Scientist: The target is a protein N-acetyltransferase of the RimJ/RimL family from Sphingobacteriaceae.

Target sequence: MNRELQNIVRYGITLRLVEADDAAFILRLRNDETLGRHLSKTSASLEDQINWIQKYKERESRGEEYYFVAVGPENERWGTTRLSELNGSCFELGSWLFAKEAPNGAAIKADIIAKEVGFELLNFKCCTFNVRKENKKVLRYHLHYSPEKIAEDELNVFFQLSEANFLKARERFIKML

Starting minibinder: ELDLDNLTPQQFDDLAAIVDLEFGLTPEQTKEFKRRYRAKGKTGVEDFLASVAKKTPAVSYEQ

A model of the two together, with the target as the first chain:
């Protein structure tokens, strides 16, 4: 495993790999009423979340997935983001969830860092992600990266993002954060 | 550094998307944000943001 991935400090925030102690925080985010409208429903107990994380750590150890907590200078938990499908041709982004207590810009900074991990540290040339059609604000944000729409189903739009278009958009967004 | 008093159309669209996402604005609040920016530039934006409660960002890549 690349040691840089253990603790990534950029743009004034830190992404560190998820551990079992993060289970309650992750469960709270996924069950938050405003966030939950755009996520698959979960009735997971704390024990279920811990078990899921333990299985994730097996995938992490094989380099298949990296799940991060975004934290502040005093280790305050602000949000999450996740890279998956790392044994394929494109990396996939998911689980981008932020608490309302996070400072302005933290969610967008974390999303940019996740893309930097996939494109620059892991040397992928494409990134995939999907967004619920109802999640208009997130959809609008991602359209500013000029991604290619590659598919659509009843609930979701599926996108592919090139490194070139990521870099162009990053240049604009970082000036505002 | 970004000049909030002289945004290009692209810069304004980028800023509006960021503000909308970060604050969870209603359509009416987005119109008010734009109106205040057009009237007072940076000062209008700052006054508007001080007047709205921050909401949890509605972010997700998963179904």
């Amino acid at each position: 495993m690349n040691r840089e991935l253990q603790n990534i400090v950029r743009y004034g925030i830190t992404l560190r790999l998820v551990e079992a102690d993060d289970a309650a925080f992750i469960l709270r985010l996924r069950n938050d009423e405003t966030l939950g409208r755009h996520l698959s429903k979960t009735s997971a107990s704390l024990e279920d979340q811990i078990n899921w994380i333990q299985k994730y750590k097996e995938r992490e150890s094989r380099g298949e997935e990296y799940y991060f907590v975004a934290v502040g200078p005093e280790n305050e938990r602000w949000g999450t983001t996740r890279l998956s499908e790392l044994n394929g041709s494109c990396f996939e982004l998911g689980s981008w969830l932020f608490a309302k207590e996070a400072p302005n810009g933290a969610a967008i900074k974390a999303d940019i860092i996740a893309k930097e991990v996939g494109f620059e540290l892991l040397n992928f040339k494409c990134c995939t992600f999907n967004v619920r059609k109802e999640n208009k604000k997130v959809l609008r944000y991602h359209l500013h990266y000029s991604p290619e729409k590659i598919a659509e189903d009843e609930l979701n739009v599926f996108f592919q993002l090139s490194e070139a278009n990521f870099l162009k958009a990053r240049e604009r967004f970082i000036k505002m954060l | 550094e970004l000049d909030l008093d002289n945004l290009t159309p692209q810069q304004f669209d980028d800023l509006a998307a960021i503000v909308d996402l970060e604050f969870g604005l209603t359509p009416e609040q987005t119109k008010e944000f734009k109106r205040r920016y057009r009237a007072k530039g940076k000062t209008g934006v700052e006054d508007f943001l001080a007047s709205v409660a921050k909401k949890t960002p509605a972010v997700s890549y998963e179904q």

All structures and binding effects here are computed estimates that experiments would have to confirm.

What do the binder mutations Ala16Ser and Ser60Gln do?

Colleague: Predicted affinity rises, making this mutant the reference for further mutations. In helix 1, Ala16 only grazes target Arg140, whereas serine hydrogen-bonds to it. On the binder's C-terminal strand, Gln60 rests against target Leu39, which serine hardly reaches. Binder Asp13 also gains a salt bridge to Arg140. Either mutation could be responsible.

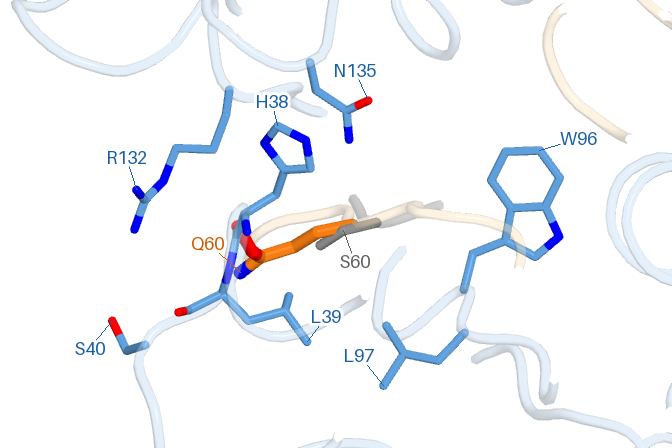
Ser60Gln near target Leu39 and Trp96, with the old side chain gray, the new one orange and target residues blue. Dashes in these pictures mark polar contacts in a single prediction; the discussion ignores those that don't recur across predictions.

Scientist: What about Thr30Asp with Glu62Phe?

Colleague: The pair ranks better and is kept. In helix 2, Asp30 forms a salt bridge to target Arg140, where threonine has no lasting contact. Position 62 trades a salt bridge with target Arg132 for packing against Leu93, Trp96, Phe129 and their neighbors, a plausible home for an aromatic ring.

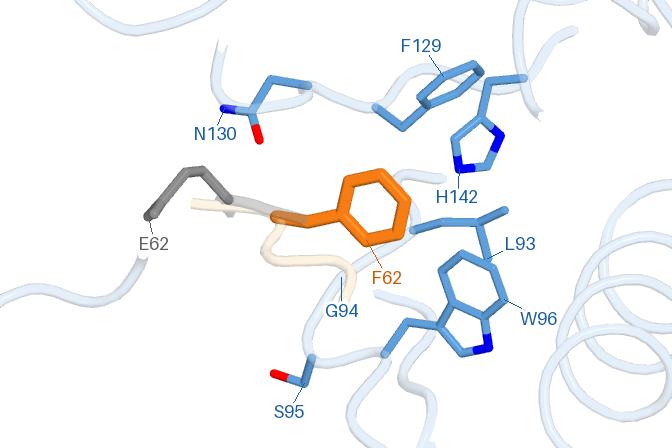
Glu62Phe with target Leu93, Trp96 and Phe129.

Scientist: And reverting the strand with Gln60Ser and Phe62Glu?

Colleague: Predicted affinity is about level, so the reference stays. The ring's packing disappears, but Glu62 pairs with target Arg82 and hydrogen-bonds to Ser95, while Ser60 bonds to the backbone of target Trp96. Polar contacts may compensate, or the earlier gains may owe more to binder Ser16 and Asp30.

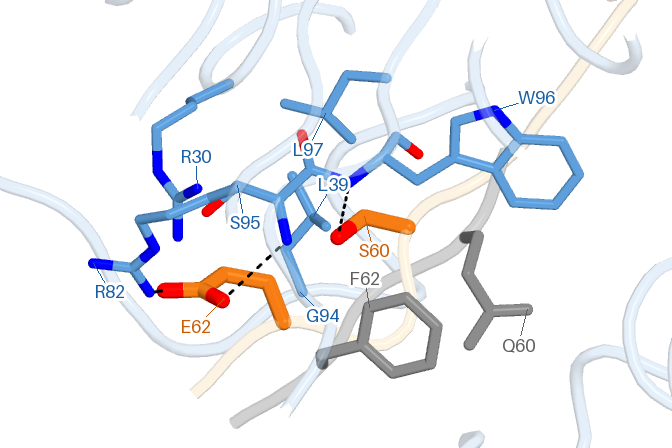
Phe62Glu and Gln60Ser with target Arg82, Ser95 and Trp96.

Scientist: How do Asp13Asn and Asp30Leu fare?

Colleague: They are predicted to weaken binding greatly. Asn13, like the aspartate, only skims target His144, but Leu30 loses the salt bridge to target Arg140. Binder Ser16 and Ala17 lose that arginine too, suggesting that nearby negative charge holds it in place.

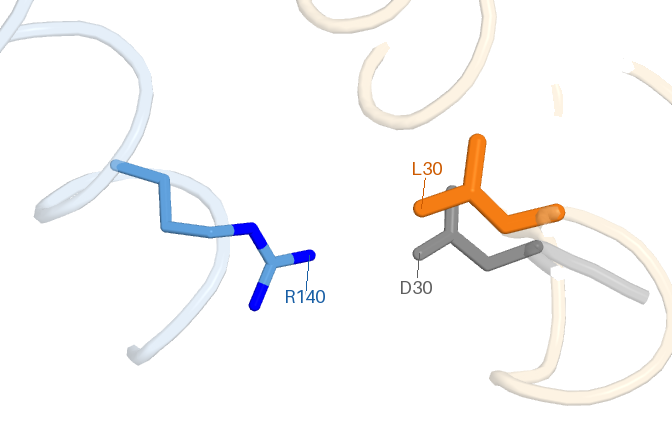
Asp30Leu with target Arg140.

Scientist: What happens with Asp14Glu, Glu22Asp and Thr56Lys?

Colleague: The predicted effect is positive, and all three enter the reference. Glu14 keeps the salt bridge to target Arg172, and its longer chain lies against His144 and Arg172 as well as Phe173 and Met176. Asp22 retains a hydrogen bond to the backbone of target Gly105 but leaves Ile108. Loop residue 56 goes from no stable contact to brushing target Lys100 and Asn104. Binder Asp13 also engages target Arg140 and His144. A closer fit of helix 1 may explain the shared gain.

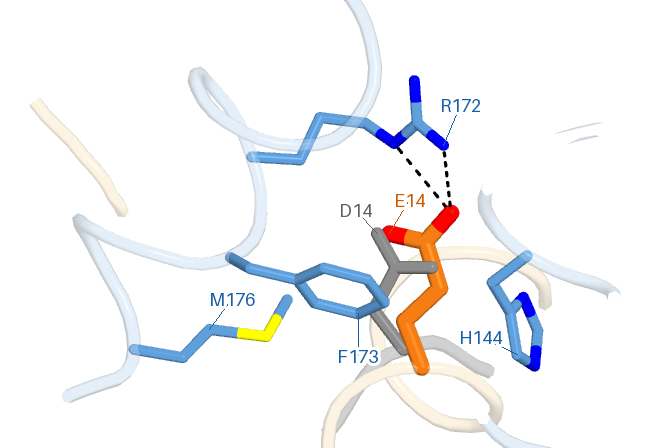
Asp14Glu with target His144, Arg172, Phe173 and Met176.

Scientist: And Ala17Gln, Ile18Val and Asp20Pro?

Colleague: That mutant ranks far worse and has no reliable predicted placement. In the reference, Ala17 touches target Arg140, Ile18 sits against target Ile108, Phe173 and Met176, and Asp20 pairs with target Lys137 and Arg140. Proline probably disrupts helix 1, though the other mutations may also hurt.

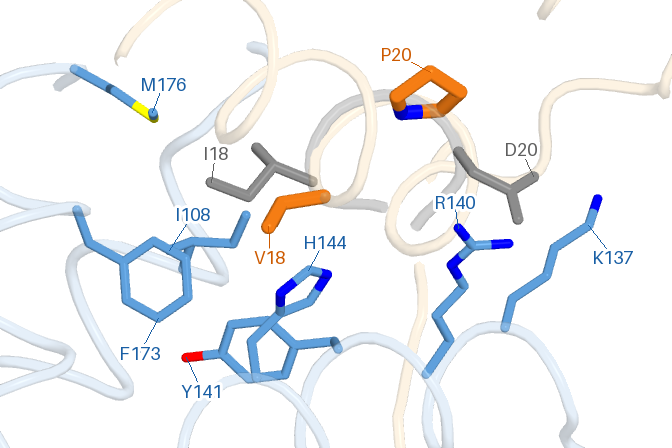
Ile18Val and Asp20Pro with target Ile108, Lys137, Arg140 and Phe173.

Scientist: What comes of Glu14Ser with Ala58Leu?

Colleague: Predicted affinity falls sharply. Ser14 hydrogen-bonds to target His144 and Arg172 but gives up the salt bridge and much of the packing. Leu58 touches target Lys100 without alanine's backbone hydrogen bond, and binder Leu21 loses target Ile108. Both helix and loop may contribute.

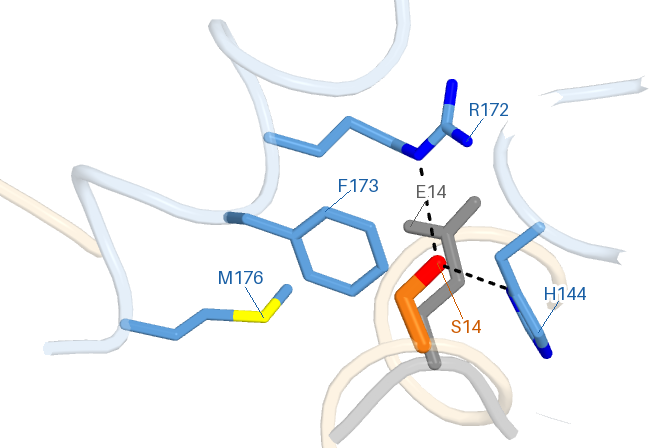
Glu14Ser with target His144, Arg172, Phe173 and Met176.

Scientist: How about Ala17Gln, Lys34Asn and Gln63Tyr?

Colleague: The combination is far inferior by the score, with a binding mode too uncertain to describe. It removes Lys34's positive charge near target Arg140, but also replaces the compact Ala17 and changes Gln63, which hydrogen-bonds to target His142 and pairs with the backbone of Ser95 and Trp96. Crowding at either site is possible.

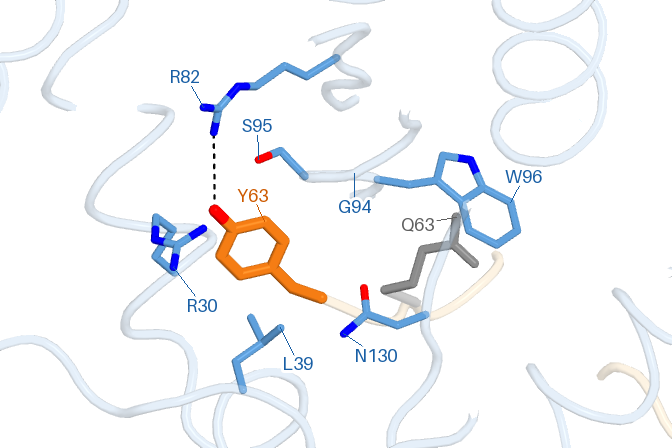
Gln63Tyr with target Arg82, Ser95 and Trp96.

Scientist: What does Gln60Ala do alone?

Colleague: It ranks worse. Gln60 makes a backbone hydrogen bond with target Phe98, whereas alanine rests on target Leu35. The bond from binder Ala58 to target Lys100 also goes, despite new packing by binder Tyr61 and Phe62. Alanine's weaker preference for strands may loosen the pairing.

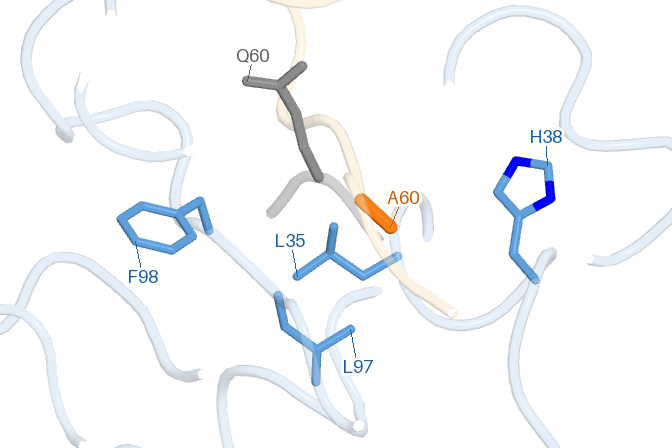
Gln60Ala with target Leu35 and Phe98.

Scientist: And Leu15Lys, Asp22Glu and Ala58Gln?

Colleague: The predicted effect is negative. Lys15 keeps leucine's contact with target Met176 and adds a hydrogen bond, Glu22 regains target Ile108, and Gln58 preserves the backbone bond to target Lys100. Binder Asp13 loses packing against target His144, but the contacts don't clearly explain the decline.

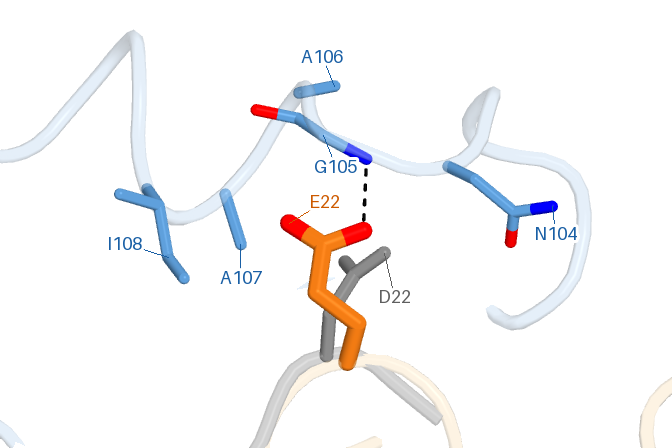
Asp22Glu with target Asn104, Gly105 and Ile108.

Scientist: What about Asp20Ser?

Colleague: It is predicted to strengthen binding and joins the reference. Aspartate forms salt bridges with target Lys137 and Arg140, which serine scarcely reaches. Farther away, binder Tyr61 gains contacts with target His38 and Asn135. The local contacts don't explain the gain, though salt bridges need not repay the cost of stripping water from a charge.

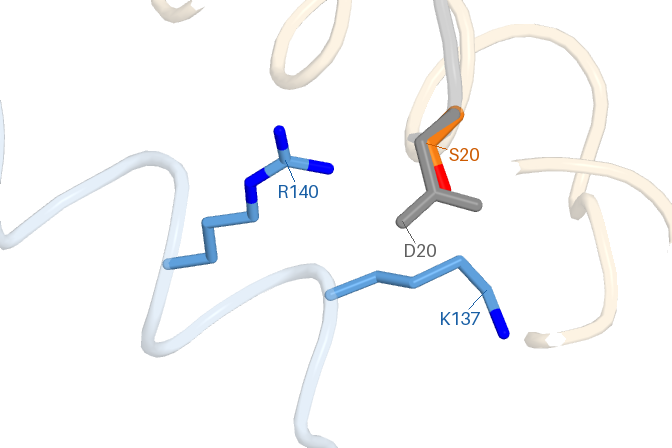
Asp20Ser with target Lys137 and Arg140.

Scientist: How do Lys55Thr and Tyr61Lys compare?

Colleague: They rank about the same and are not kept. Neither residue at 55, in helix 3, holds on to the target. Tyr61 lies against target Leu35, His38, Leu39 and Leu97. Lysine keeps only Leu97 but hydrogen-bonds to the backbone of target Arg30, perhaps offsetting the loss.

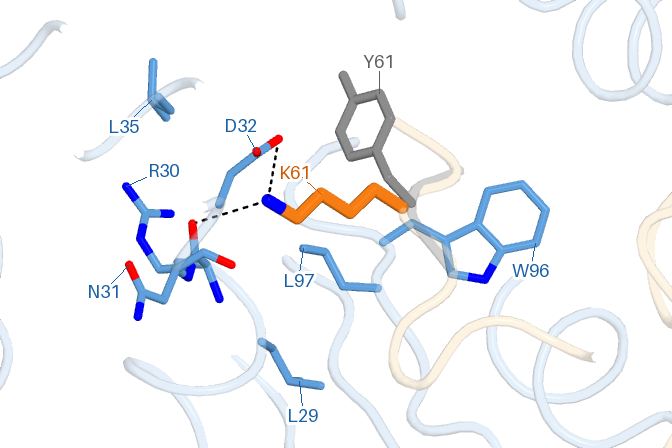
Tyr61Lys with target Arg30, Leu35 and Leu97.

Scientist: And Asp13Asn, Ser16Ala and Phe62Trp?

Colleague: Predicted affinity falls steeply. Asn13 loses the salt bridge to target Arg140 and the hydrogen bond to His144, while Ala16 lacks the hydroxyl that bonds to Arg140. Phe62, now modelled against target Trp96, Phe98, Ala107 and Val138, gives way to a tryptophan with only glancing contacts. The ring may be too large, but its effect can't be separated from the polar losses.

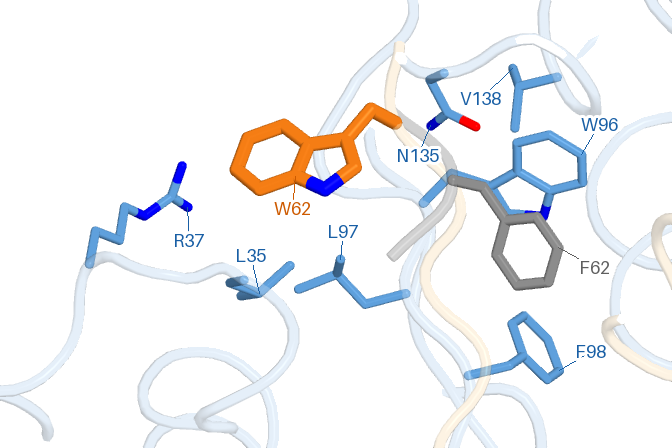
Phe62Trp with target Trp96, Phe98 and Val138.

Scientist: What do Ser20Pro, Phe23Leu and Gln60Asn give?

Colleague: A mutant that ranks far worse, with no dependable model of the complex. In the reference, Ser20 has little contact, Phe23 leans on target Asn104, and Gln60 pairs with target Phe98. Proline within helix 1 is again a likely cause, though it isn't isolated.

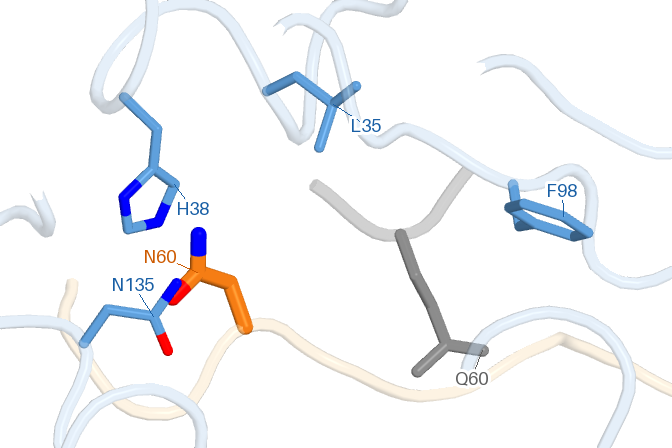
Gln60Asn, laid onto the earlier design's pose, with target Leu35, His38, Phe98 and Asn135.

Scientist: What about Ala17Trp with Ser20Asp?

Colleague: The predicted effect is strongly negative. Trp17 reaches target His144 as well as Arg140, and Asp20 restores a salt bridge to target Lys137. However, binder Asp13 and Glu14 lose contacts with His144, and Glu14 with target Phe173, suggesting that the ring displaces its neighbors. Aspartate at 20 already ranks below serine, so it probably shares the blame.

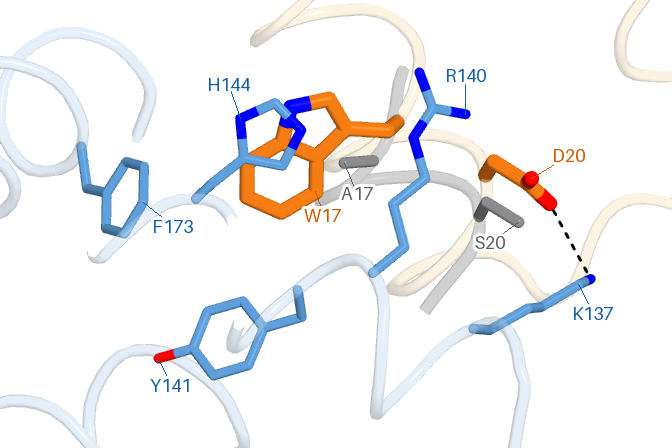
Ala17Trp and Ser20Asp with target Lys137, Arg140 and His144.

Scientist: And Ala17Pro with Gln63Ala?

Colleague: They are predicted to weaken binding substantially, and the binder's position becomes uncertain. Proline may distort the helix where Ala17 meets target Arg140, while Ala63 lacks the side chain that hydrogen-bonds to target His142.

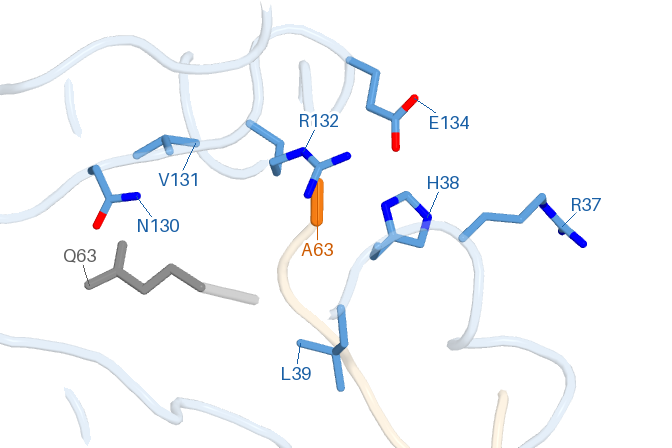
Gln63Ala, laid onto the earlier design's pose, with target His38, Asn130 and Arg132.

Scientist: How do Asp13Pro and Leu21Phe fare?

Colleague: The pair is far inferior by the score, and no trustworthy bound structure emerges. Proline removes the carboxylate that engages target Arg140 and His144 and may disturb the helix. Phenylalanine may overfill Leu21's space among target Ile108, Lys137, Val138 and Tyr141.

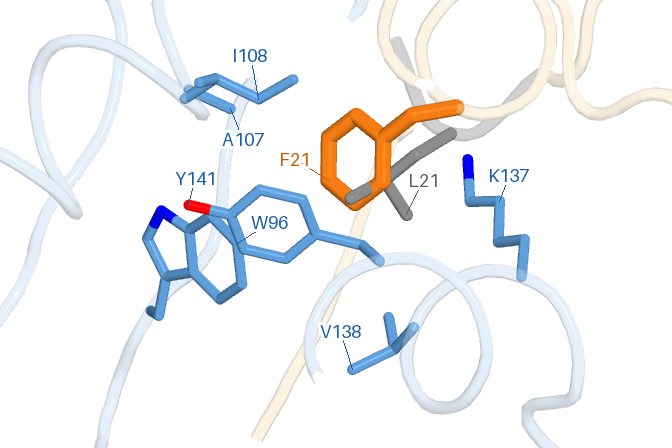
Leu21Phe with target Ile108, Lys137, Val138 and Tyr141.

Scientist: Which design is best overall?

Colleague: The reference established by Asp20Ser, which ranks far better than the start. It also carries Asp14Glu, Ala16Ser, Glu22Asp, Thr30Asp, Thr56Lys, Ser60Gln and Glu62Phe.

Final sequence: ELDLDNLTPQQFDELSAIVSLDFGLTPEQDKEFKRRYRAKGKTGVEDFLASVAKKKPAVQYFQ

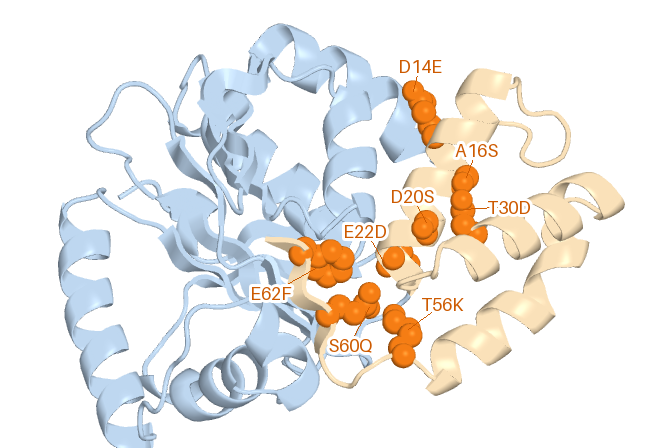
The final complex, with the target pale blue, the binder pale orange and side chains that differ from the start as orange spheres.

Scientist: So what does this target want from a binder?

Colleague: The predictions favor a helix that sets aliphatic Ile18 and Leu21 against the target's hydrophobic surface around Ile108, Tyr141 and Phe173. Beside them, they favor acids at binder positions 13 and 30 and a hydroxyl at 16 around target Arg140, plus glutamate at 14 facing target Arg172. Small residues suit 17 and 20, with serine preferred to aspartate at 20 despite the nearby positive charges.

They also favor a binder strand paired with the target's backbone from Ser95 to Lys100, with glutamine over alanine at 60. Binder Tyr61 and Phe62 supply packing, although mutants with charged replacements rank about level with their references.

The predictions argue against proline in helix 1, removing the acids around target Arg140, serine at 14, and extra bulk at 17, 21 or 62. Only the preferences at 20 and 60 rest on single mutations, and the others are inferred from combinations.